Tuning a nanobody against a bacterial cupin

The surface this nanobody covered on its target, a bacterial cupin, had three parts: an exposed strand near the N-terminus, a short helical patch with a proline and a methionine, and the C-terminal tail. All structures and changes in binding described here came from computation, not experiment.

The target sequence: MSTVMKKSFDNPDEVRAPDKANVSVCDLGGIAAAKLVLQPGWSWETCVKPMVGGESCQAKHVGTVISGQMAAKHNDGTEQVFGPGDVYVIEPGHNGWVVGNEEVIAFEFNSTAAQTYAKTD

The starting nanobody, numbered straight along the chain rather than by an antibody scheme: QVQLQESGGGLVQAGGSLRLSCAASGNIFSILYEGWYRQAPGKEREFVASIPSTGITNYADSVKGRFTISRDNAKNTVYLQMNSLKPEDTAVYYCAVLVRLRGRRIVIGQYWGQGTQVTVSS

Predicted starting complex, target first:
Amino acid sequence: MSTVMKKSFDNPDEVRAPDKANVSVCDLGGIAAAKLVLQPGWSWETCVKPMVGGESCQAKHVGTVISGQMAAKHNDGTEQVFGPGDVYVIEPGHNGWVVGNEEVIAFEFNSTAAQTYAKTD
Amino acid sequence: QVQLQESGGGLVQAGGSLRLSCAASGNIFSILYEGWYRQAPGKEREFVASIPSTGITNYADSVKGRFTISRDNAKNTVYLQMNSLKPEDTAVYYCAVLVRLRGRRIVIGQYWGQGTQVTVSS
């Protein structure tokens, strides 16, 4: 593995575009980075749950919002809204959704969502 | 790109059965998920059933025990066998698939059918 490695989200290793989402993934040799572009109306419950099942998202998310606003509500009742410049950790057992009419752009690093979104293998 | 051809809808009396088909064609390397959704007049589209590539099926509670989803990989076709139909099953049924497209780079996208009407008379 190179000691200084670069990739670009403009030429990603994978593109995953399930309903209302575009996720570009760069594999940095054991570290996954993702750029998430989520459209208004996106939610885990309506766009992801039908494909993966379960009552809530079990991925851990670590990232930051660049534009737009999104929210997460954990099964324990805790809820937060994230906007540009916010950094977040969202523990397994949550729902998430885009807030308002602006698309969300976010980056996630070394998260299970970056490794698994819209992936079945 | 990818096209879905749904068939098998129609009018049926309560207690009857229908089998929906959804054939996928086009720029397909592999199909990762297949699912059925439905939308009744004045209601939001709701999940009915799914079958991921791993073969572990999922069903909405309202259809468990009555509906069975299955797949023929050779034909890129997913089926929804609907038994013991009730008037509340009346809706437009939509096929949805998550597809890995052919190409050098991994590109995964979701595609929807045009819908097929199912009407269950009482």
């Amino acid at each position: 593995m190179s000691t200084v490695m670069k990739k670009s989200f403009d030429n990603p290793d994978e593109v995953r575009a399930p309903d209302k989402a575009n996720v570009s993934v760069c594999d940095l040799g054991g570290i996954a980075a993702a750029k998430l572009v989520l459209q208004p109306g996106w939610s885990w419950e309506t766009c992801v749950k039908p494909m993966v099942g379960g009552e809530s998202c079990q991925a851990k998310h670590v990232g930051t919002v660049i534009s737009g606003q999104m929210a997460a509500k954990h099964n324990d009742g805790t809820e937060q809204v994230f906007g540009p410049g916010d950094v977040y950790v969202i523990e397994p057992g949550h729902n998430g959704w885009v807030v308002g009419n602006e698309e969300v752009i976010a980056f996630e690093f070394n998260s299970t969502a970056a490794q698994t979104y819209a992936k079945t293998d | 790109q990818v096209q879905l051809q749904e068939s098998g809808g129609g009018l049926v009396q309560a207690g009857g059965s229908l089998r929906l088909s959804c054939a996928a064609s086009g720029n397909i390397f592999s199909i990762l998920y297949e699912g059925w959704y439905r939308q009744a007049p004045g209601k939001e589209r709701e999940f009915v059933a799914s079958i991921p590539s791993t073969g572990i099926t999922n069903y909405a509670d309202s259809v468990k025990g009555r509906f069975t989803i299955s797949r023929d990989n050779a034909k890129n076709t997913v089926y929804l066998q609907m038994n013991s139909l009730k008037p509340e099953d009346t809706a437009v049924y939509y096929c949805a698939v998550l597809v890995r497209l052919r190409g050098r780079r991994i590109v995964i996208g979701q595609y929807w059918g045009q819908g097929t009407q199912v009407t269950v008379s009482s």

At the outset, the binder's CDR3 paired backbone to backbone with target V15 and A17, while binder Y33, Y37, F47 and S50 gathered around target P50 and M51. Each design was built from and compared with the best so far, the parent sequence.

The first design was L32->D + I106->L. In CDR1, L32 had grazed target A118 and T120; in CDR3, I106 had rested on target E14 and hydrogen-bonded to V15 through its backbone. Predicted affinity was far lower. No reliable pose emerged, and the blame could not be divided between the swaps.

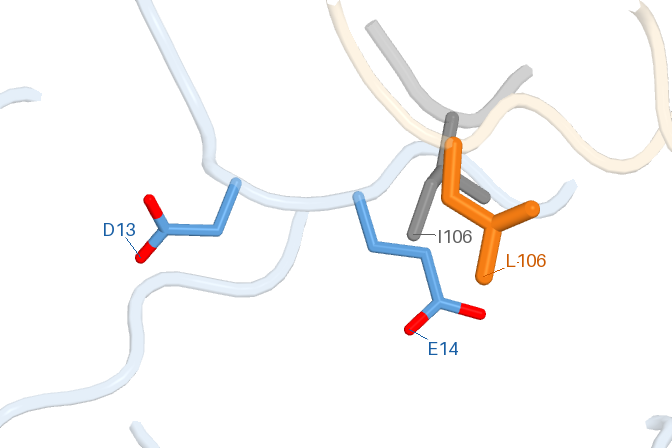
I106->L near target D13 and E14, with the old side chain gray, the new one orange and target residues blue. Each close-up shows one of several predicted models, with close polar atoms joined by dashes; a bond that most other predictions lack is treated as absent in the text.

P52->L replaced a CDR2 proline that had no lasting contact with the target. This design ranked far lower, and its placement was uncertain. Proline restricts the backbone, so it may have been holding the loop in shape.

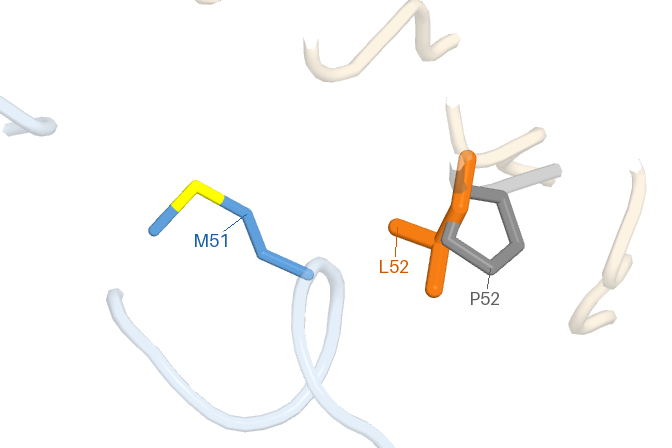
P52->L beside target M51.

L32->F + I106->L revisited the light touch on the target's tail and the contact with its E14 and V15. The result was a large predicted loss, again without a dependable pose. The shared I106->L was a suspect, but it was never tested alone.

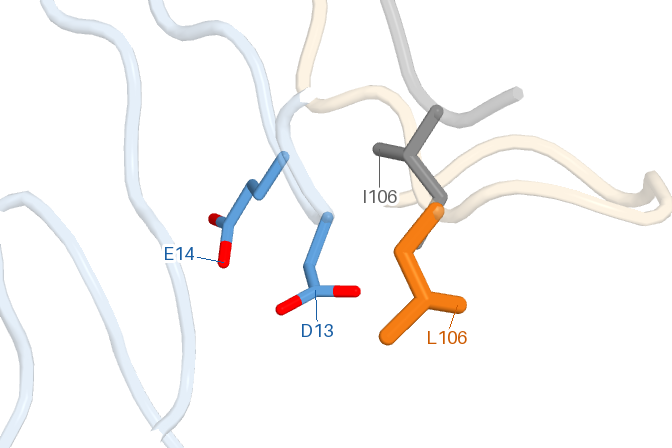
I106->L beside target D13 and E14.

V99->A trimmed a CDR3 residue with no consistent target contact. The swap was expected to hurt, and the binder could not be placed with confidence. The contacts offered no explanation.

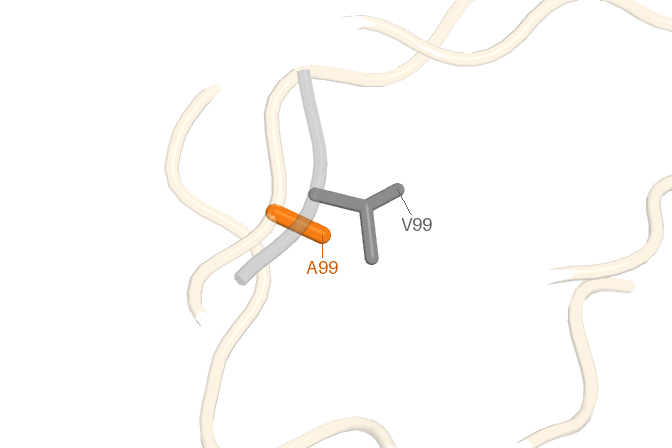
V99->A, with no target residue close enough to draw.

I108->S + G109->Q changed two CDR3 neighbors. I108 had leaned on target R16 and made backbone hydrogen bonds with V15 and A17, while G109 had just brushed A17. Predicted affinity was far higher, and this became the parent sequence. S108 kept the backbone bonds but gave up R16, Q109 still only brushed A17, and binder V107 now met target V15. The pair may have seated the strand better, though neither swap could claim the gain alone.

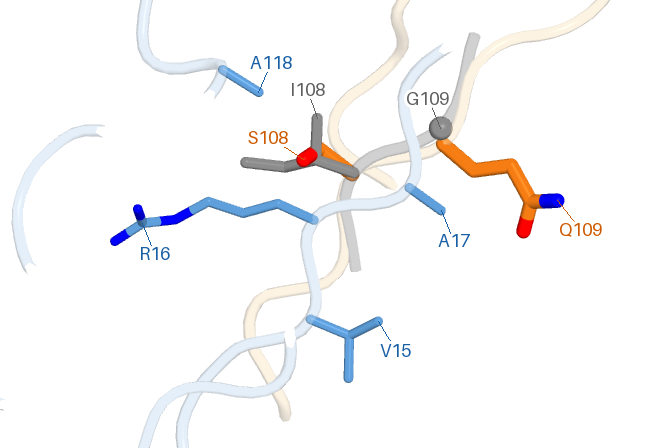
I108->S + G109->Q with target V15, R16, A17 and A118.

In CDR1 came F29->R + L32->I. F29 had no regular contact, and in this parent L32 made a backbone hydrogen bond to target T120. The design was expected to be a stronger binder, and both swaps were carried forward. R29 made no steady contact either, but I32, R100 and I106 all settled against target T120. Closer packing on the tail plausibly outweighed the hydrogen bonds lost from binder S53 and R105.

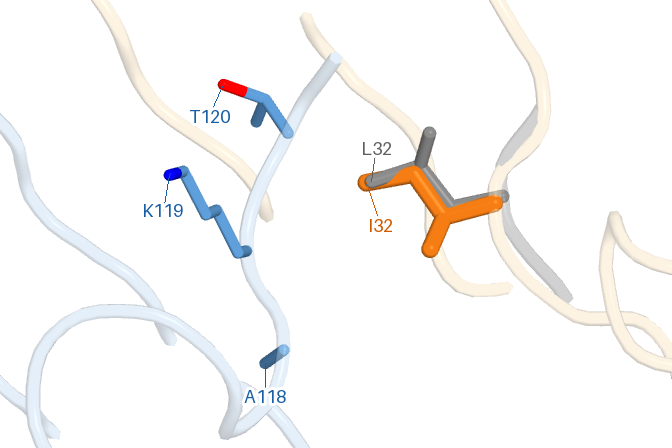
L32->I beside target A118, K119 and T120.

V99->A + Q109->R combined a position without steady contacts and one that skimmed target A17. Predicted affinity was essentially unchanged, so the parent stayed. R109 lay more firmly on A17, while binder L98 lost target M51, perhaps an even trade. The earlier cost of V99->A was either absent here or masked.

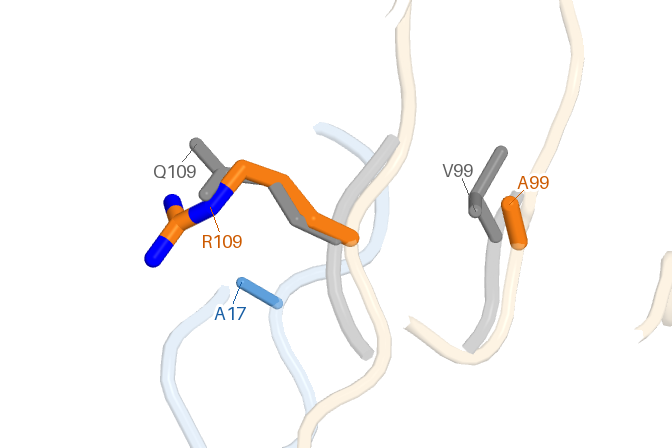
V99->A + Q109->R with target A17.

S108->I restored the original residue. Besides pairing with the target strand, the serine had been hydrogen-bonding to the backbone of target A118. The reversal ranked lower. Isoleucine regained target R16 but lost the A118 bond, and binder R100 and I106 left T120. This suggested that the small hydroxyl side chain helped tie the tail to CDR3.

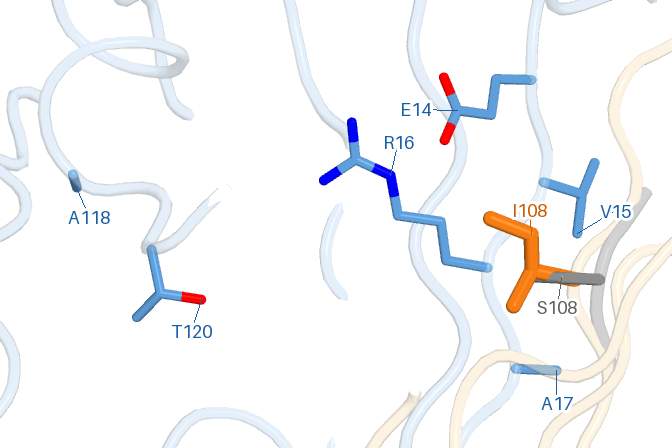
S108->I among target V15, R16, A17, A118 and T120.

P52->L + Q109->R altered a proline that by now rested on target M51, along with the glutamine skimming A17. A predicted loss followed. L52 still reached M51 and R109 pressed on A17, but binder I106 and S108 lost their links to the tail. Given its earlier showing alone, leucine at 52 was the likelier cause.

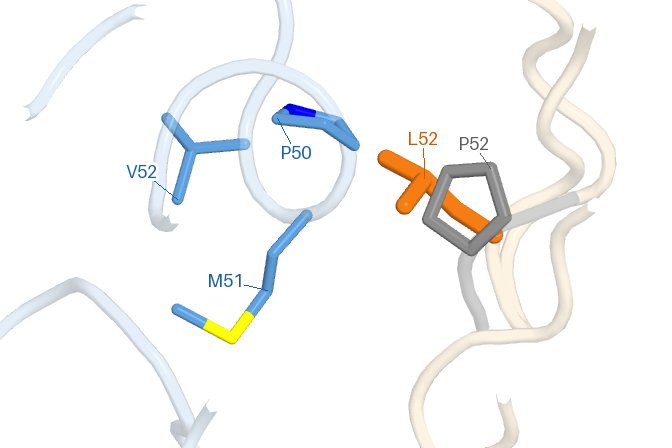
P52->L near target P50, M51 and V52.

R100->Q removed a positive charge from CDR3, where the arginine had lain against target T120. It was expected to be a weaker binder. Glutamine found no stable partner, and the same I106 and S108 links to the tail disappeared. Arginine's reach and charge probably suited a region with acidic target residues such as E14 and D121.

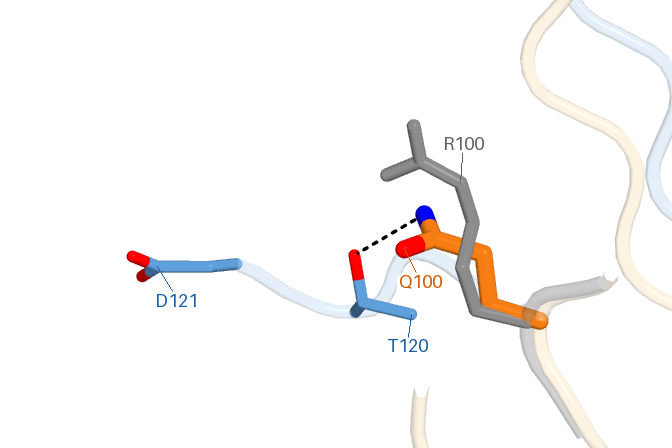
R100->Q near target T120 and D121.

R100->G took away that T120-contacting side chain altogether. Predicted affinity was much lower, with no trustworthy pose. Beyond losing reach and charge, the loop may have become too flexible.

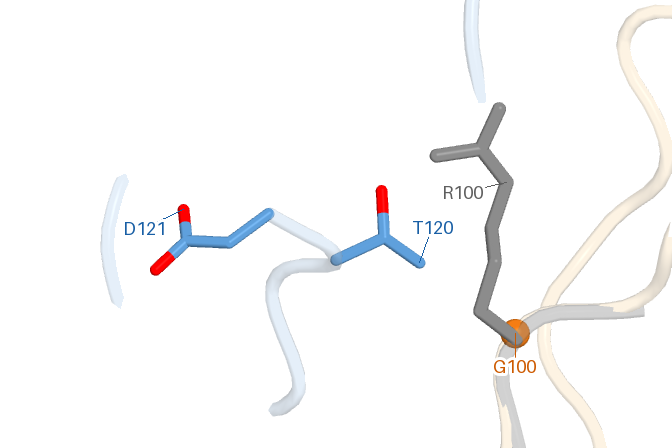
R100->G overlaid on the parent's pose, with target T120 and D121.

I106->S + S108->L changed two strand-pairing residues: I106 had also touched target E14 and T120, and S108 had bonded to A118. The design ranked about level with the parent and was not kept. The backbone pairing survived, S106 hydrogen-bonded to target E14, L108 covered R16 and A118, and binder R100 formed a salt bridge with E14. These contacts may have offset the lost ones, so a bulky residue at 108 was tolerable in this combination.

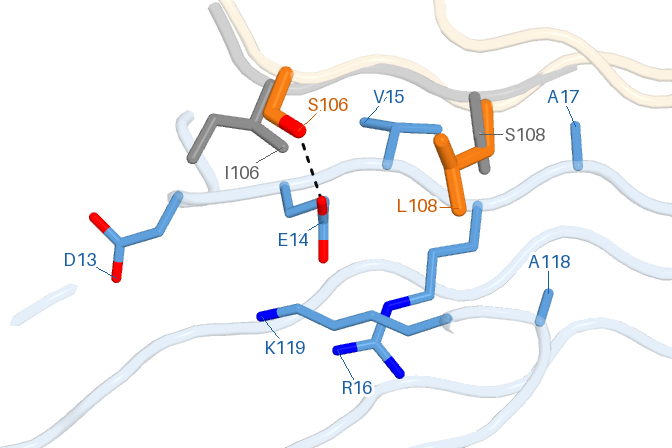
I106->S + S108->L with target E14, V15, R16, A17 and A118.

R104->P put a proline at a CDR3 position with no persistent target contact. No real change in affinity was predicted, and the parent was retained. The contacts stayed the same, suggesting that this part of the loop did not need the arginine.

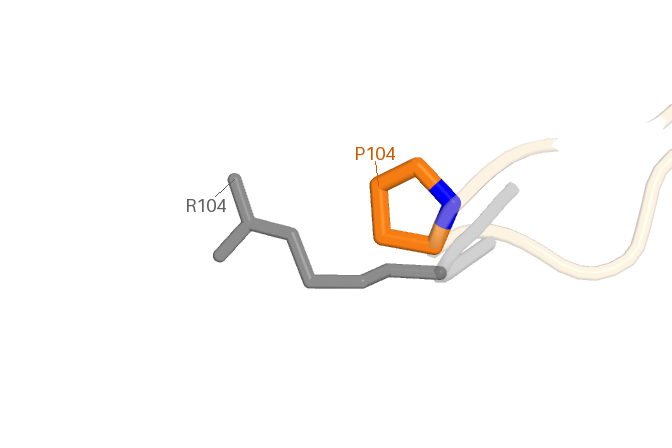
R104->P, with no target residue near enough to show.

Y33->G removed a CDR1 ring that had sat against target P50 and M51. The swap was expected to help, and it entered the parent sequence. Glycine hardly reached M51, but binder P52 gained target V52, and R105 recovered hydrogen bonds to target N11 and P12, although several tail contacts were lost. Clearing the ring may have let the helical patch nestle closer to CDR2.

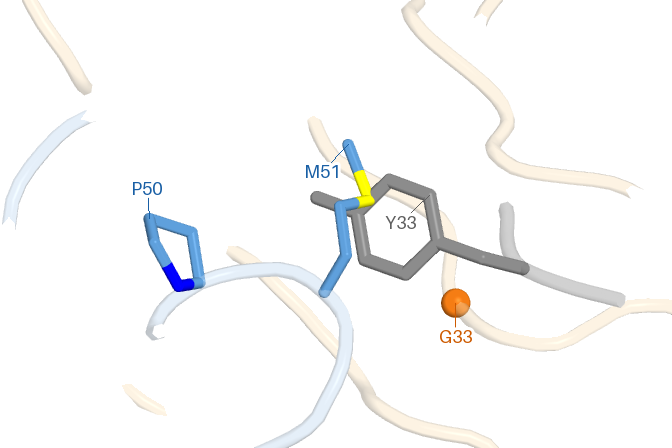
Y33->G beside target P50 and M51.

L98->P + S108->T changed a CDR3 leucine spanning target P18 and M51, plus the serine paired with V15 and A17. The design ranked far lower and had no credible pose. Proline could have disrupted both the hydrophobic bridge and the backbone, but threonine's share was unknown.

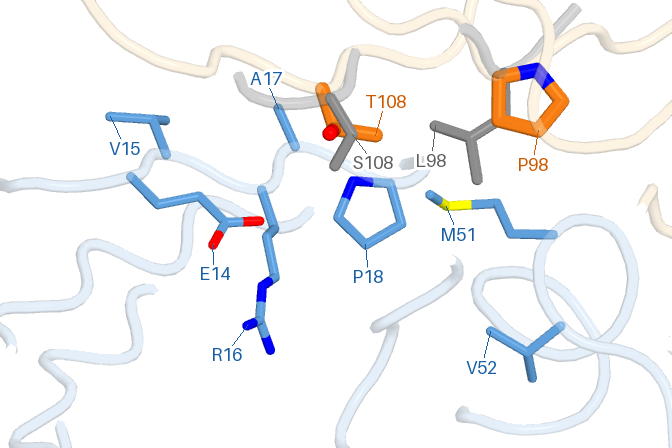
L98->P + S108->T with target V15, R16, A17, P18 and M51.

The best design overall was the Y33->G one, carrying F29->R + L32->I + Y33->G + I108->S + G109->Q. It ranked far higher than the start, with a confidently modelled interface.

Its sequence: QVQLQESGGGLVQAGGSLRLSCAASGNIRSIIGEGWYRQAPGKEREFVASIPSTGITNYADSVKGRFTISRDNAKNTVYLQMNSLKPEDTAVYYCAVLVRLRGRRIVSQQYWGQGTQVTVSS

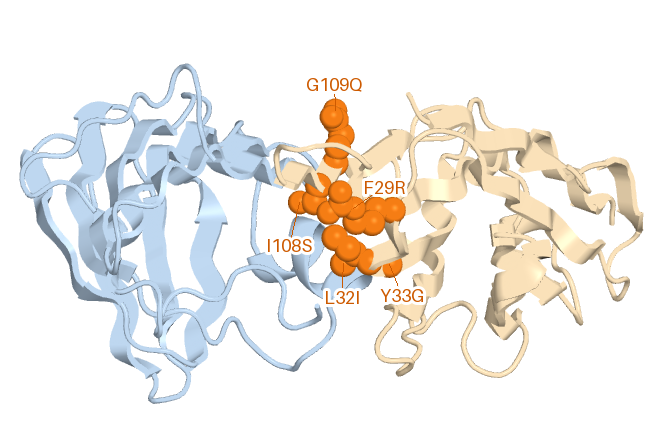
The final complex, with the target pale blue, the binder pale orange and side chains that differ from the start as orange spheres.

What the predictions favored against this target was a CDR3 that paired with the exposed strand, using the backbones of binder 106, 108 and 110 to meet target D13, V15 and A17. Serine was preferred to isoleucine at binder 108, alongside glutamine at 109, and R105 hydrogen-bonded to target N11 and P12. The tail favored a long, positive side chain at binder 100, where arginine ended up in a salt bridge with target D121.

Around target P50 and M51, the predictions favored hydrophobic cover from binder F47, P52 and L98, a hydrogen bond from binder S50, and glycine over tyrosine at 33. They argued against leucine at binder 52 and glutamine or glycine at 100, and advised caution with I106->L and L98->P, each seen only alongside other swaps.